Reshaping a minibinder against a Strongyloidea reductase

The starting design was a 73-residue minibinder, and its target was a 3-oxoacyl-[acyl-carrier-protein] reductase domain protein from Strongyloidea.

Target sequence: MVQLARPHLAKTKGEVVNVSSIAGQPKGSPTFMYYAMAKAALDQMTRSLALELIPEGVRVNSVSPGAVVTRFCQSSGLSDADAAKELQKANQFGKMFQFYEKFASSPDSLPIREIGQPEDIANIIAFLADRRVSRYIIGQTIVADGGSMLVIAANANASNFREEK

Starting design: HRRSDEDRKARLWVSEEALEALLELARQNGGGDPDIVAFLEFQLEMMRDVVEVVAEILDNRGLEDVDLFVYFH

A model of the two together, with the target as the first chain:
């Protein structure tokens, strides 16, 4: 897709923002290995494309979200033709929302204690696309994860030792 | 596929094809783990929400002339 848009982007000095994930960061992900590998590859491709396209005036950057919810609601039960299929999707999304609620309740998982919203990612994409304020950022990935990638097991054990709060 | 995003005058392009391909593969294979499928469907819906907000920001913050390609994997 980027190669197909390249002649147009070059004419207009356009912007490319890849949406990656903290799954691709150097921390390991024992679940969903293929997803993590794909996102790590995307992060390397972001750097390579940035160098390839900047001579043409095109900037390439990336954002790597952590846990971010969707606005999808459980209204699918109103459908006639696909009611069972939509109910199953809604039930699985309920499990995801419950997991994210538990994830956000612990500073050992999510230091900000507030789950990410679509606006949190969209504002970063808009910042990266606005060369009036971000022109010197080229080929970079901005991690937006509420601090969760910075938490390691040693830090969690240190908080038990401190007994703060 | 977002019809309104594709109808914008060359200012915002969004590609979800890689994520959709991964989701289709997860549904078809013997490794069609319902948890993996649910995770990928959740990511797809979240990304669609992000795109809607980006479109609003471009319009509201003087970025209506920025050509932007957003690529989701």
């Amino acid at each position: 897709m980027v190669q197909l848009a390249r002649p147009h982007l070059a004419k207009t000095k356009g912007e490319v923002v890849n949406v990656s994930s903290i799954a691709g960061q150097p921390k390991g992900s024992p679940t969903f290995m293929y997803y993590a590998m794909a996102k790590a590859a995307l992060d390397q491709m972001t750097r390579s494309l940035a160098l390839e396209l900047i001579p043409e005036g095109v900037r390439v950057n990336s954002v790597s979200p952590g846990a971010v919810v969707t606005r999808f609601c459980q209204s699918s039960g109103l459908s006639d033709a696909d009611a069972a299929k939509e109910l199953q999707k809604a039930n699985q999304f309920g499990k995801m929302f419950q997991f994210y609620e538990k994830f956000a309740s612990s500073p050992d998982s999510l230091p900000i204690r507030e789950i990410g919203q679509p606006e949190d990612i969209a504002n970063i994409i808009a910042f990266l696309a606005d060369r009036r304020v971000s022109r010197y950022i080229i080929g970079q990935t901005i991690v937006a994860d509420g601090g969760s990638m910075l938490v390691i097991a040693a830090n969690a054990n240190a908080s038990n030792f401190r007994e703060e709060k | 596929h977002r019809r309104s995003d594709e109808d914008r005058k060359a200012r915002l392009w969004v590609s979800e094809e890689a994520l959709e391909a991964l989701l289709e593969l997860a549904r078809q294979n013997g490794g069609g783990d319902p948890d993996i499928v649910a995770f990928l469907e959740f990511q797809l819906e979240m990304m669609r929400d992000v795109v809607e907000v980006v479109a609003e920001i471009l319009d509201n913050r003087g970025l209506e002339d920025v050509d932007l390609f957003v690529y989701f994997h």

Every structure and outcome here came from computation, so the verdicts reflect predicted interfaces and not measured affinities.

The binder held on mainly through its long third helix and its second strand. On the helix, F42 sat among target V69, T70, F93, M96, F97 and Y100, while V50, V53, V54 and I57 lined the target helix running from P118 to A126. On the strand, F69 and Y71 formed backbone hydrogen bonds with target E15, V17 and V19. Each step was compared with the baseline, the best design up to that point.

1. L22R+V50I+V53D was predicted to bind better and became the baseline. Binder V53 had rested against target E119 and A122, whereas D53 formed a salt bridge with target R71 and a hydrogen bond to the backbone of E119. Binder I50 kept valine's neighbors, and R22 gave up leucine's contact with target Y34. The new polar links may have outweighed the like charges brought together, binder R22 near target K39 and binder D53 near target E119, though no substitution was tested alone.

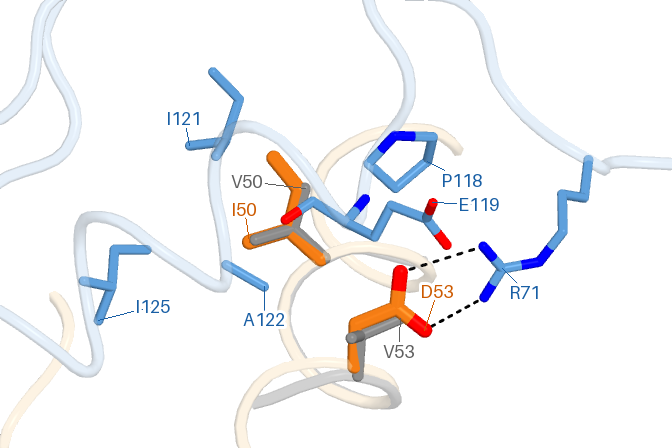
V50I and V53D near target R71, P118, E119 and A122, with old side chains in gray, new ones in orange and target residues in blue. In every panel, a dashed line is a polar contact in that particular model; the discussion ignores those that don't recur across predictions.

2. E17W+H73L ranked about the same, so the baseline stayed. Tryptophan lay against target M1, which glutamate had only grazed. Binder L73 reproduced histidine's contacts with target A38 and L42, along with its backbone hydrogen bond to target K39, suggesting that the imidazole ring was dispensable.

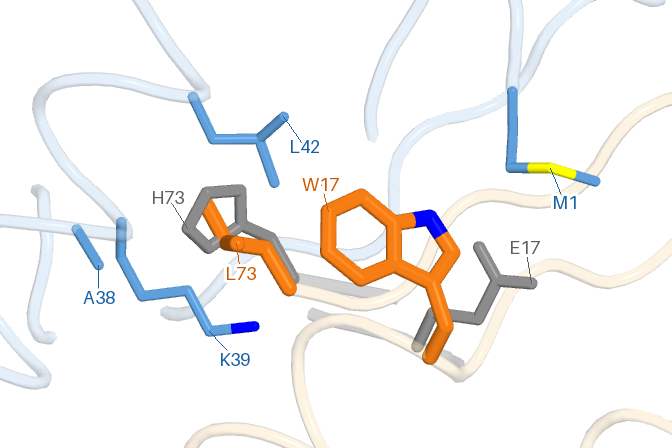
H73L and E17W with target M1, A38, K39 and L42.

3. D49W+I50V was predicted to be tolerated, with no gain to carry forward. Binder W49 lost aspartate's hydrogen bond to target T70, but kept the one to the backbone of R71 and reached C73. Binder V50 touched the same residues as isoleucine. Elsewhere, binder E52 lost a salt bridge to target R71, while binder E41 and M46 gained hydrogen bonds, so the changes may have balanced out.

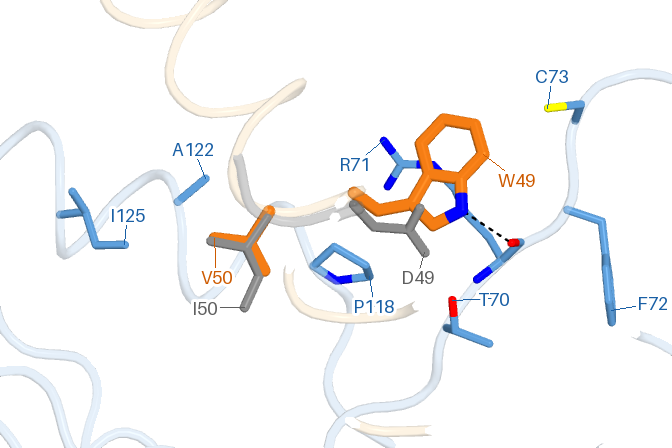
D49W and I50V beside target T70, R71, C73, P118 and A122.

4. For A38L+D67Y+Y71L, the predicted effect was neutral, and the baseline stood. Binder L38 extended beyond target Q92 to F93, K95 and M96. Binder Y67 touched target H8 and T12 without aspartate's hydrogen bonds to them, and binder L71 left target N18, L42 and M45 while picking up V2. The strand's backbone pairing survived, which perhaps cushioned these losses.

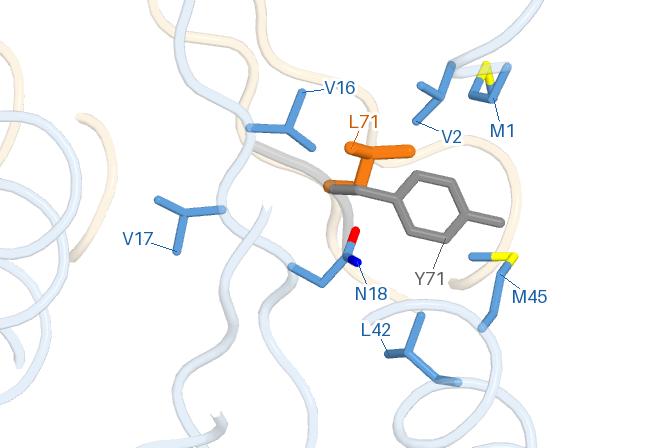
Y71L among target M1, V2, V17, N18, L42 and M45.

5. F42Y+Y71S left the ranking essentially unchanged and was not kept. Binder Y42 filled the same pocket as phenylalanine and added hydrogen bonds to the backbone of target V68 and T70. Binder S71 shed all of tyrosine's packing but stayed paired with target V17 and V19. Either a gain offset a loss, or neither mattered much.

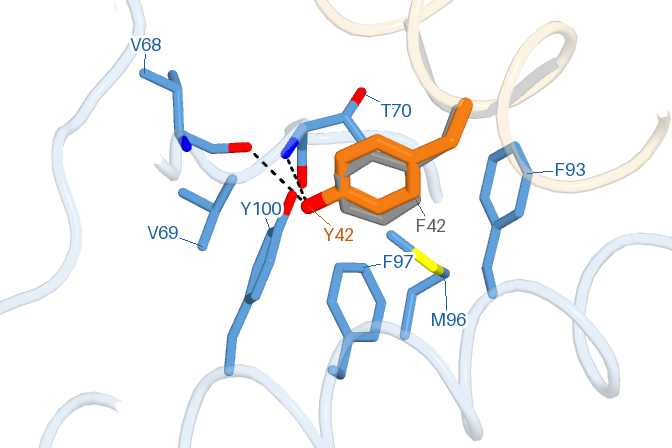
F42Y surrounded by target V68, V69, T70, F93, M96, F97 and Y100.

6. Q43M+E45Y was predicted to bind far worse and was dropped. Binder E45 had formed a salt bridge with target K89 and nestled against T70, F72 and F93, whereas binder Q43 had only brushed target Y35 and Y100. Neither replacement found a steady partner, and binder I36, F39 and L40 lost contacts with target F32 or Y35. The pair seems to have unsettled this stretch of helix, possibly because a bulky neutral ring fitted poorly in glutamate's place.

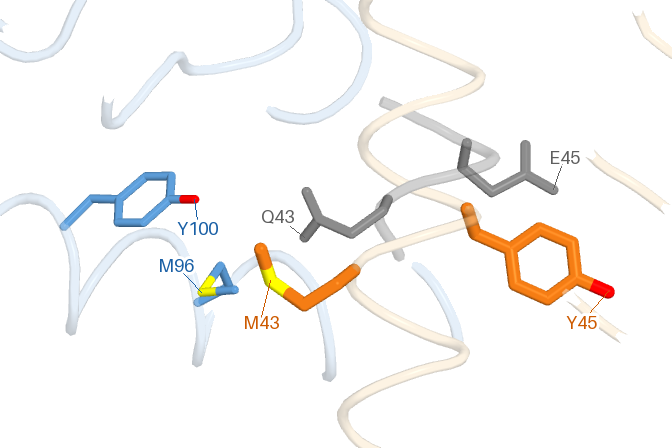
E45Y and Q43M with target M96 and Y100, the old binder overlaid on the new pose.

7. L68P+F72H was predicted to be severely damaging, leaving the baseline in place. Binder L68 had touched target E15, V17 and A129, and binder F72 had covered target V19. The variant could not be placed reliably, so its contacts are unknown. Proline lacks an amide hydrogen and fits strands poorly, making it a plausible cause, although the more polar histidine may have contributed.

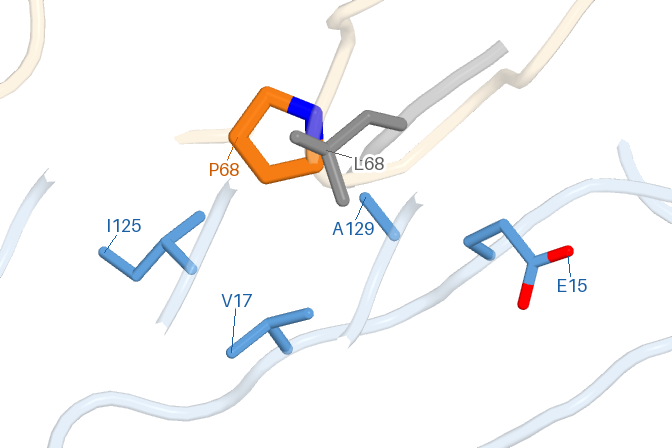
L68P with target E15, V17, I125 and A129.

8. D53M+D67H ranked worse and was set aside. Binder M53 still touched target R71 and E119, but lacked aspartate's salt bridge and hydrogen bond, and neighboring binder E52 lost its own bridge to target R71. Binder H67 kept its backbone pairing but lost the hydrogen bonds to target H8 and T12. Since those had also vanished in step 4 without a net penalty, position 53 was the likelier source of trouble.

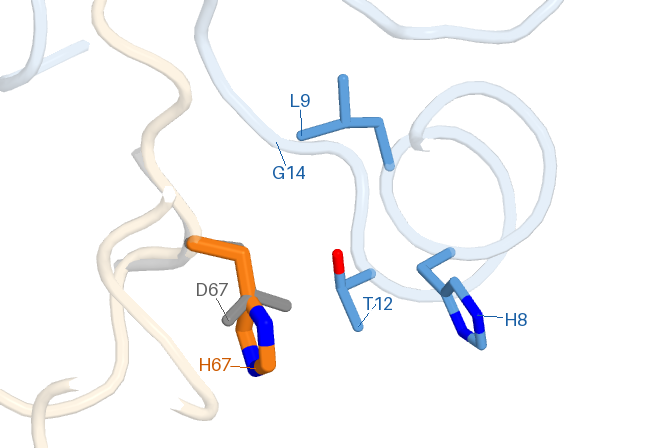
D67H beside target H8, L9, T12 and G14.

9. With Q43I+I50R+D67M, the predicted effect was strongly negative, and nothing was retained. No trustworthy arrangement of the complex emerged. Binder I50 had occupied a nonpolar patch formed by target P118, I121 and A122, where a long, charged arginine would probably be hard to accommodate. That remains an inference, because the binder's lightly engaged Q43 and hydrogen-bonding D67 changed too.

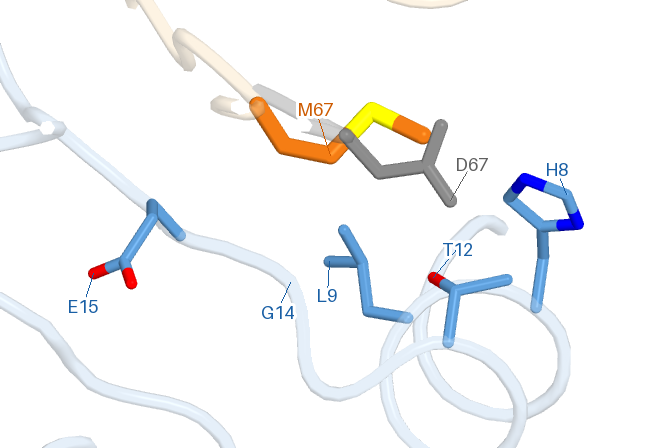
D67M near target H8, T12 and E15, with the variant overlaid on the earlier design's pose.

10. P34N+H73I was predicted to bind about as well as the baseline, which it did not replace. Neither residue at binder position 34 made lasting contact with the target. Binder I73, like leucine before it, preserved the contacts with target A38, K39 and L42. A hydrogen bond made through the backbone can often survive such a change of side chain.

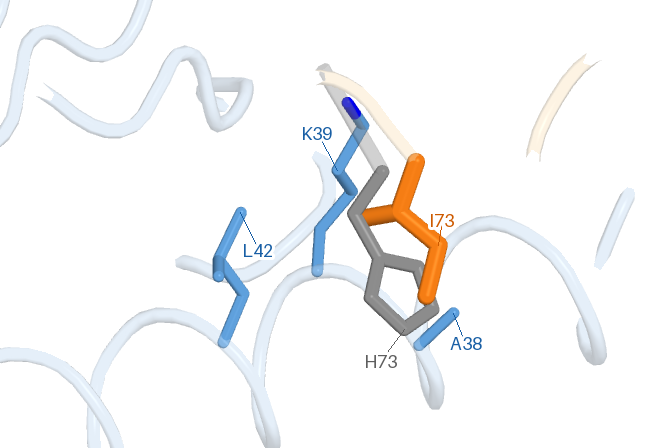
H73I next to target A38, K39 and L42.

11. F42Y+I57T ranked level with the baseline and was not adopted. Binder Y42 again hydrogen-bonded to the backbone of target V68 and T70. The smaller binder T57 kept target A126 but no longer reached A122 or N123. Tyrosine had now appeared in two neutral combinations, suggesting that the pocket accepted a hydroxyl without clearly rewarding it.

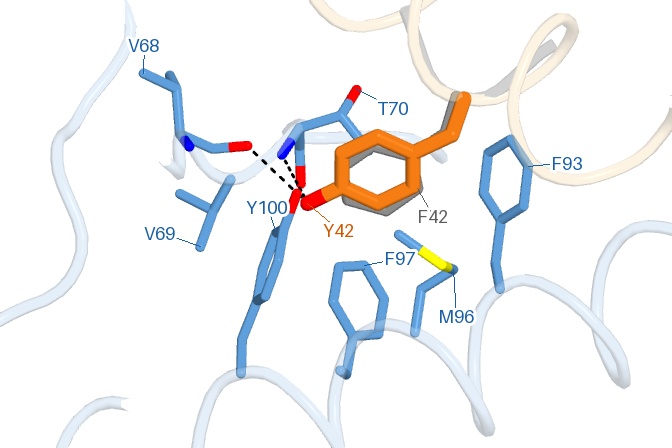
F42Y with target V68, T70, F93, M96, F97 and Y100.

12. E41F+R61F was predicted to destabilize the complex and was discarded. Binder F41 only skimmed target F93, against which glutamate had packed. Binder F61 lost arginine's hydrogen bonds with target N123 and R132, and binder E45 also lost its salt bridge to target K89. The design apparently paid in polar contacts for rings that found little to rest on.

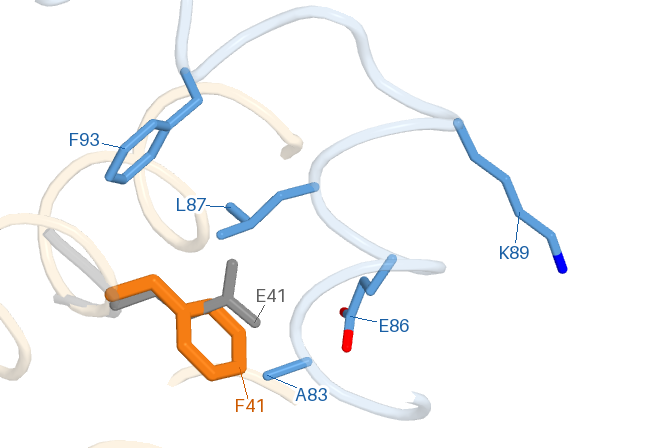
E41F near target E86, L87, K89 and F93.

13. The predicted effect of M46I+Y71F was negligible, so the baseline held. Binder I46 added target V69 and T70 to methionine's contact with V68. Binder F71 lost target L42 and M45 but remained paired with V17 and V19. Together with the leucine and serine variants, this suggested that position 71 contributed chiefly through its backbone.

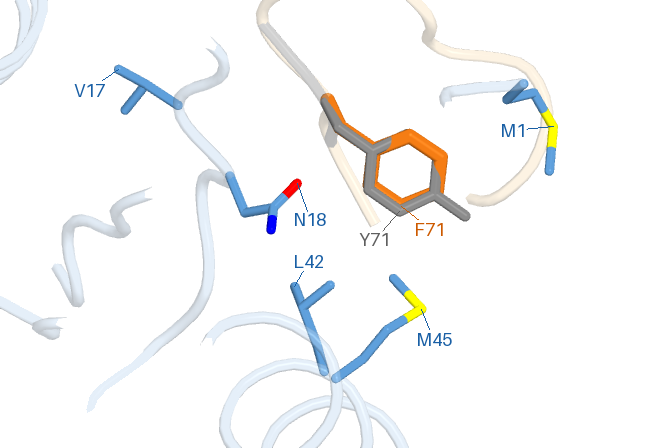
Y71F alongside target M1, V17, N18, L42 and M45.

14. F39Y+D67E was predicted to be tolerated, but brought no advantage and was left behind. Binder F39 had lain against target F32 and Y35, while tyrosine made only glancing contact with target Y35 and M96. Binder E67 lost the hydrogen bonds to target H8 and T12 yet stayed paired with E15. The contacts do not explain why these losses cost so little.

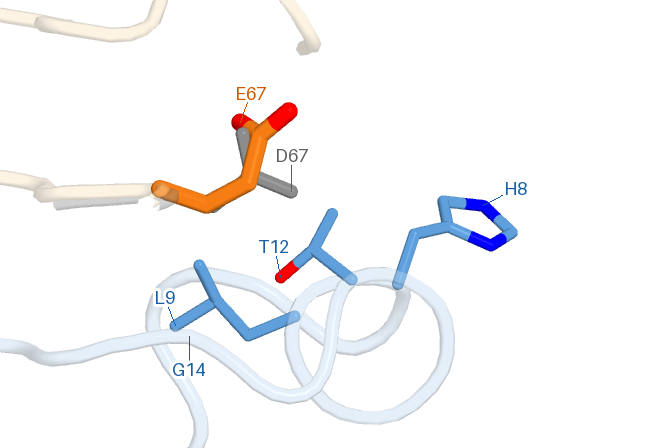
D67E with target H8, L9, T12 and G14.

15. D53N+I57F was predicted to bind worse, and the baseline remained. Asparagine resembles aspartate in size but has no charge, and binder N53 lost both the salt bridge to target R71 and the hydrogen bond to E119. Binder F57 traded target A126 for E119, while binder R61 exchanged its hydrogen bond to target N123 for a salt bridge with D130. As in step 8, losing the carboxylate at position 53 was a plausible cause, though the added ring could share the blame.

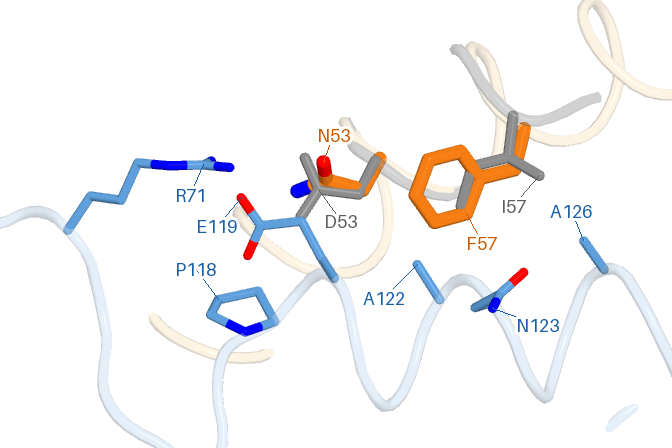
I57F and D53N facing target R71, E119, A122, N123 and A126.

16. E41P+D49T+F69L ranked worse and was not carried forward. Binder P41 lost touch with target F93, and binder F39 and L40 came away from target Y35, as might happen if proline distorted the helix. Binder T49 still hydrogen-bonded to target T70 but let go of R71, while binder L69 no longer reached target A5 or L9. Any of these could have contributed.

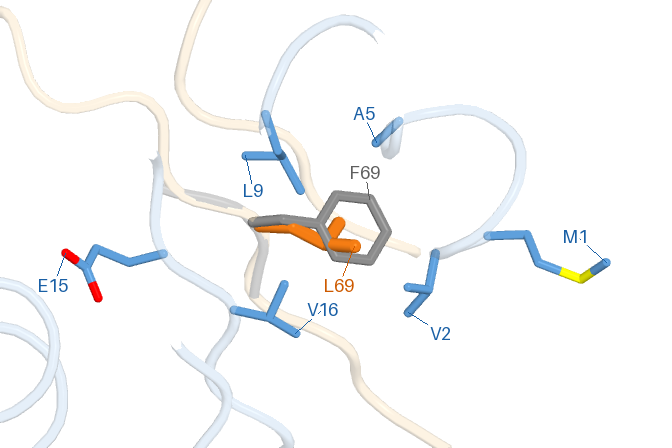
F69L among target M1, V2, A5, L9 and V16.

17. A38E+V54L was predicted to be advantageous and became the new baseline. Binder A38 had touched only target Q92. Glutamate also reached target F93, K95 and M96, and hydrogen-bonded to the backbone of G94, K95 and M96. Binder L54 kept target I125 and exchanged A122 for A126, while binder E45 lost its bridge to target K89. A carboxylate suits exposed backbone amides, which may explain the contrast with step 4, where leucine offered similar packing alone. Still, V54L could have supplied some or all of the gain.

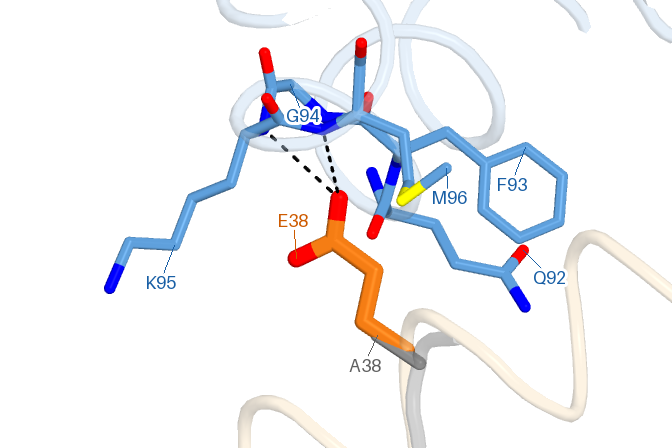
A38E beside target Q92, F93, G94, K95 and M96.

18. For L54V+F69V, the predicted effect was negative, and neither substitution was kept. Binder V54 returned to its earlier contacts with target A122 and I125. Binder V69 preserved the backbone pairing but touched target L9 in place of M1, V2, A5 and V16. As in step 16, a smaller side chain may have left this hydrophobic site underfilled, although the reversion at position 54 could also have mattered.

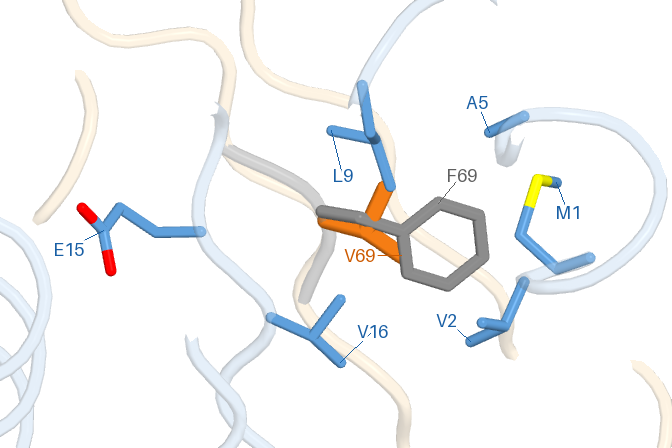
F69V with target M1, V2, A5, L9, E15 and V16.

The best design overall came from step 17. It carried L22R+A38E+V50I+V53D+V54L, ranked better than the start and had a confidently predicted interface.

Final design: HRRSDEDRKARLWVSEEALEARLELARQNGGGDPDIVEFLEFQLEMMRDIVEDLAEILDNRGLEDVDLFVYFH

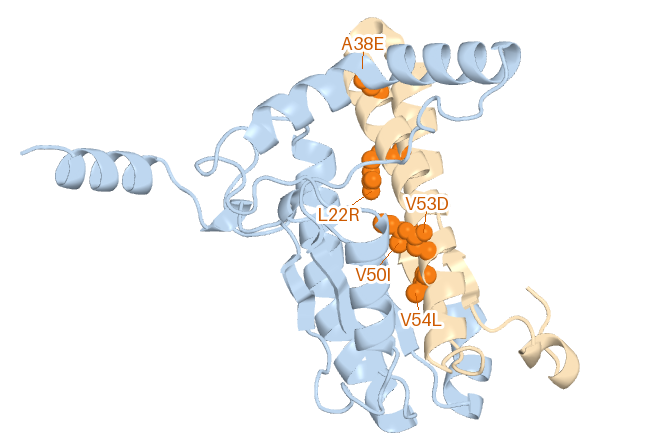
The whole final complex, with the target in pale blue, the binder in pale orange and side chains that differ from the start as orange spheres.

For this target, the predictions favored a helix with a hydrophobic face and well-placed acids. That meant an aromatic ring at binder position 42, in the pocket around target F93 and F97, and aliphatic side chains at binder positions 50 and 54. The acids were binder D53, paired with target R71, and binder E38, facing the backbone of target G94 to M96. Both arrived with other substitutions, so their individual value was inferred.

The predictions also favored an intact binder strand paired with target E15 to V19, retaining binder L68, F69 and F72. Binder positions 67, 71 and 73 accepted varied side chains while their backbone hydrogen bonds held. The binder changes to avoid, judging from the combinations that ranked worse, were proline within the contacting helix or strand, arginine at 50, an uncharged residue at 53, a smaller side chain at 69, and aromatic rings in place of E41, E45 or R61.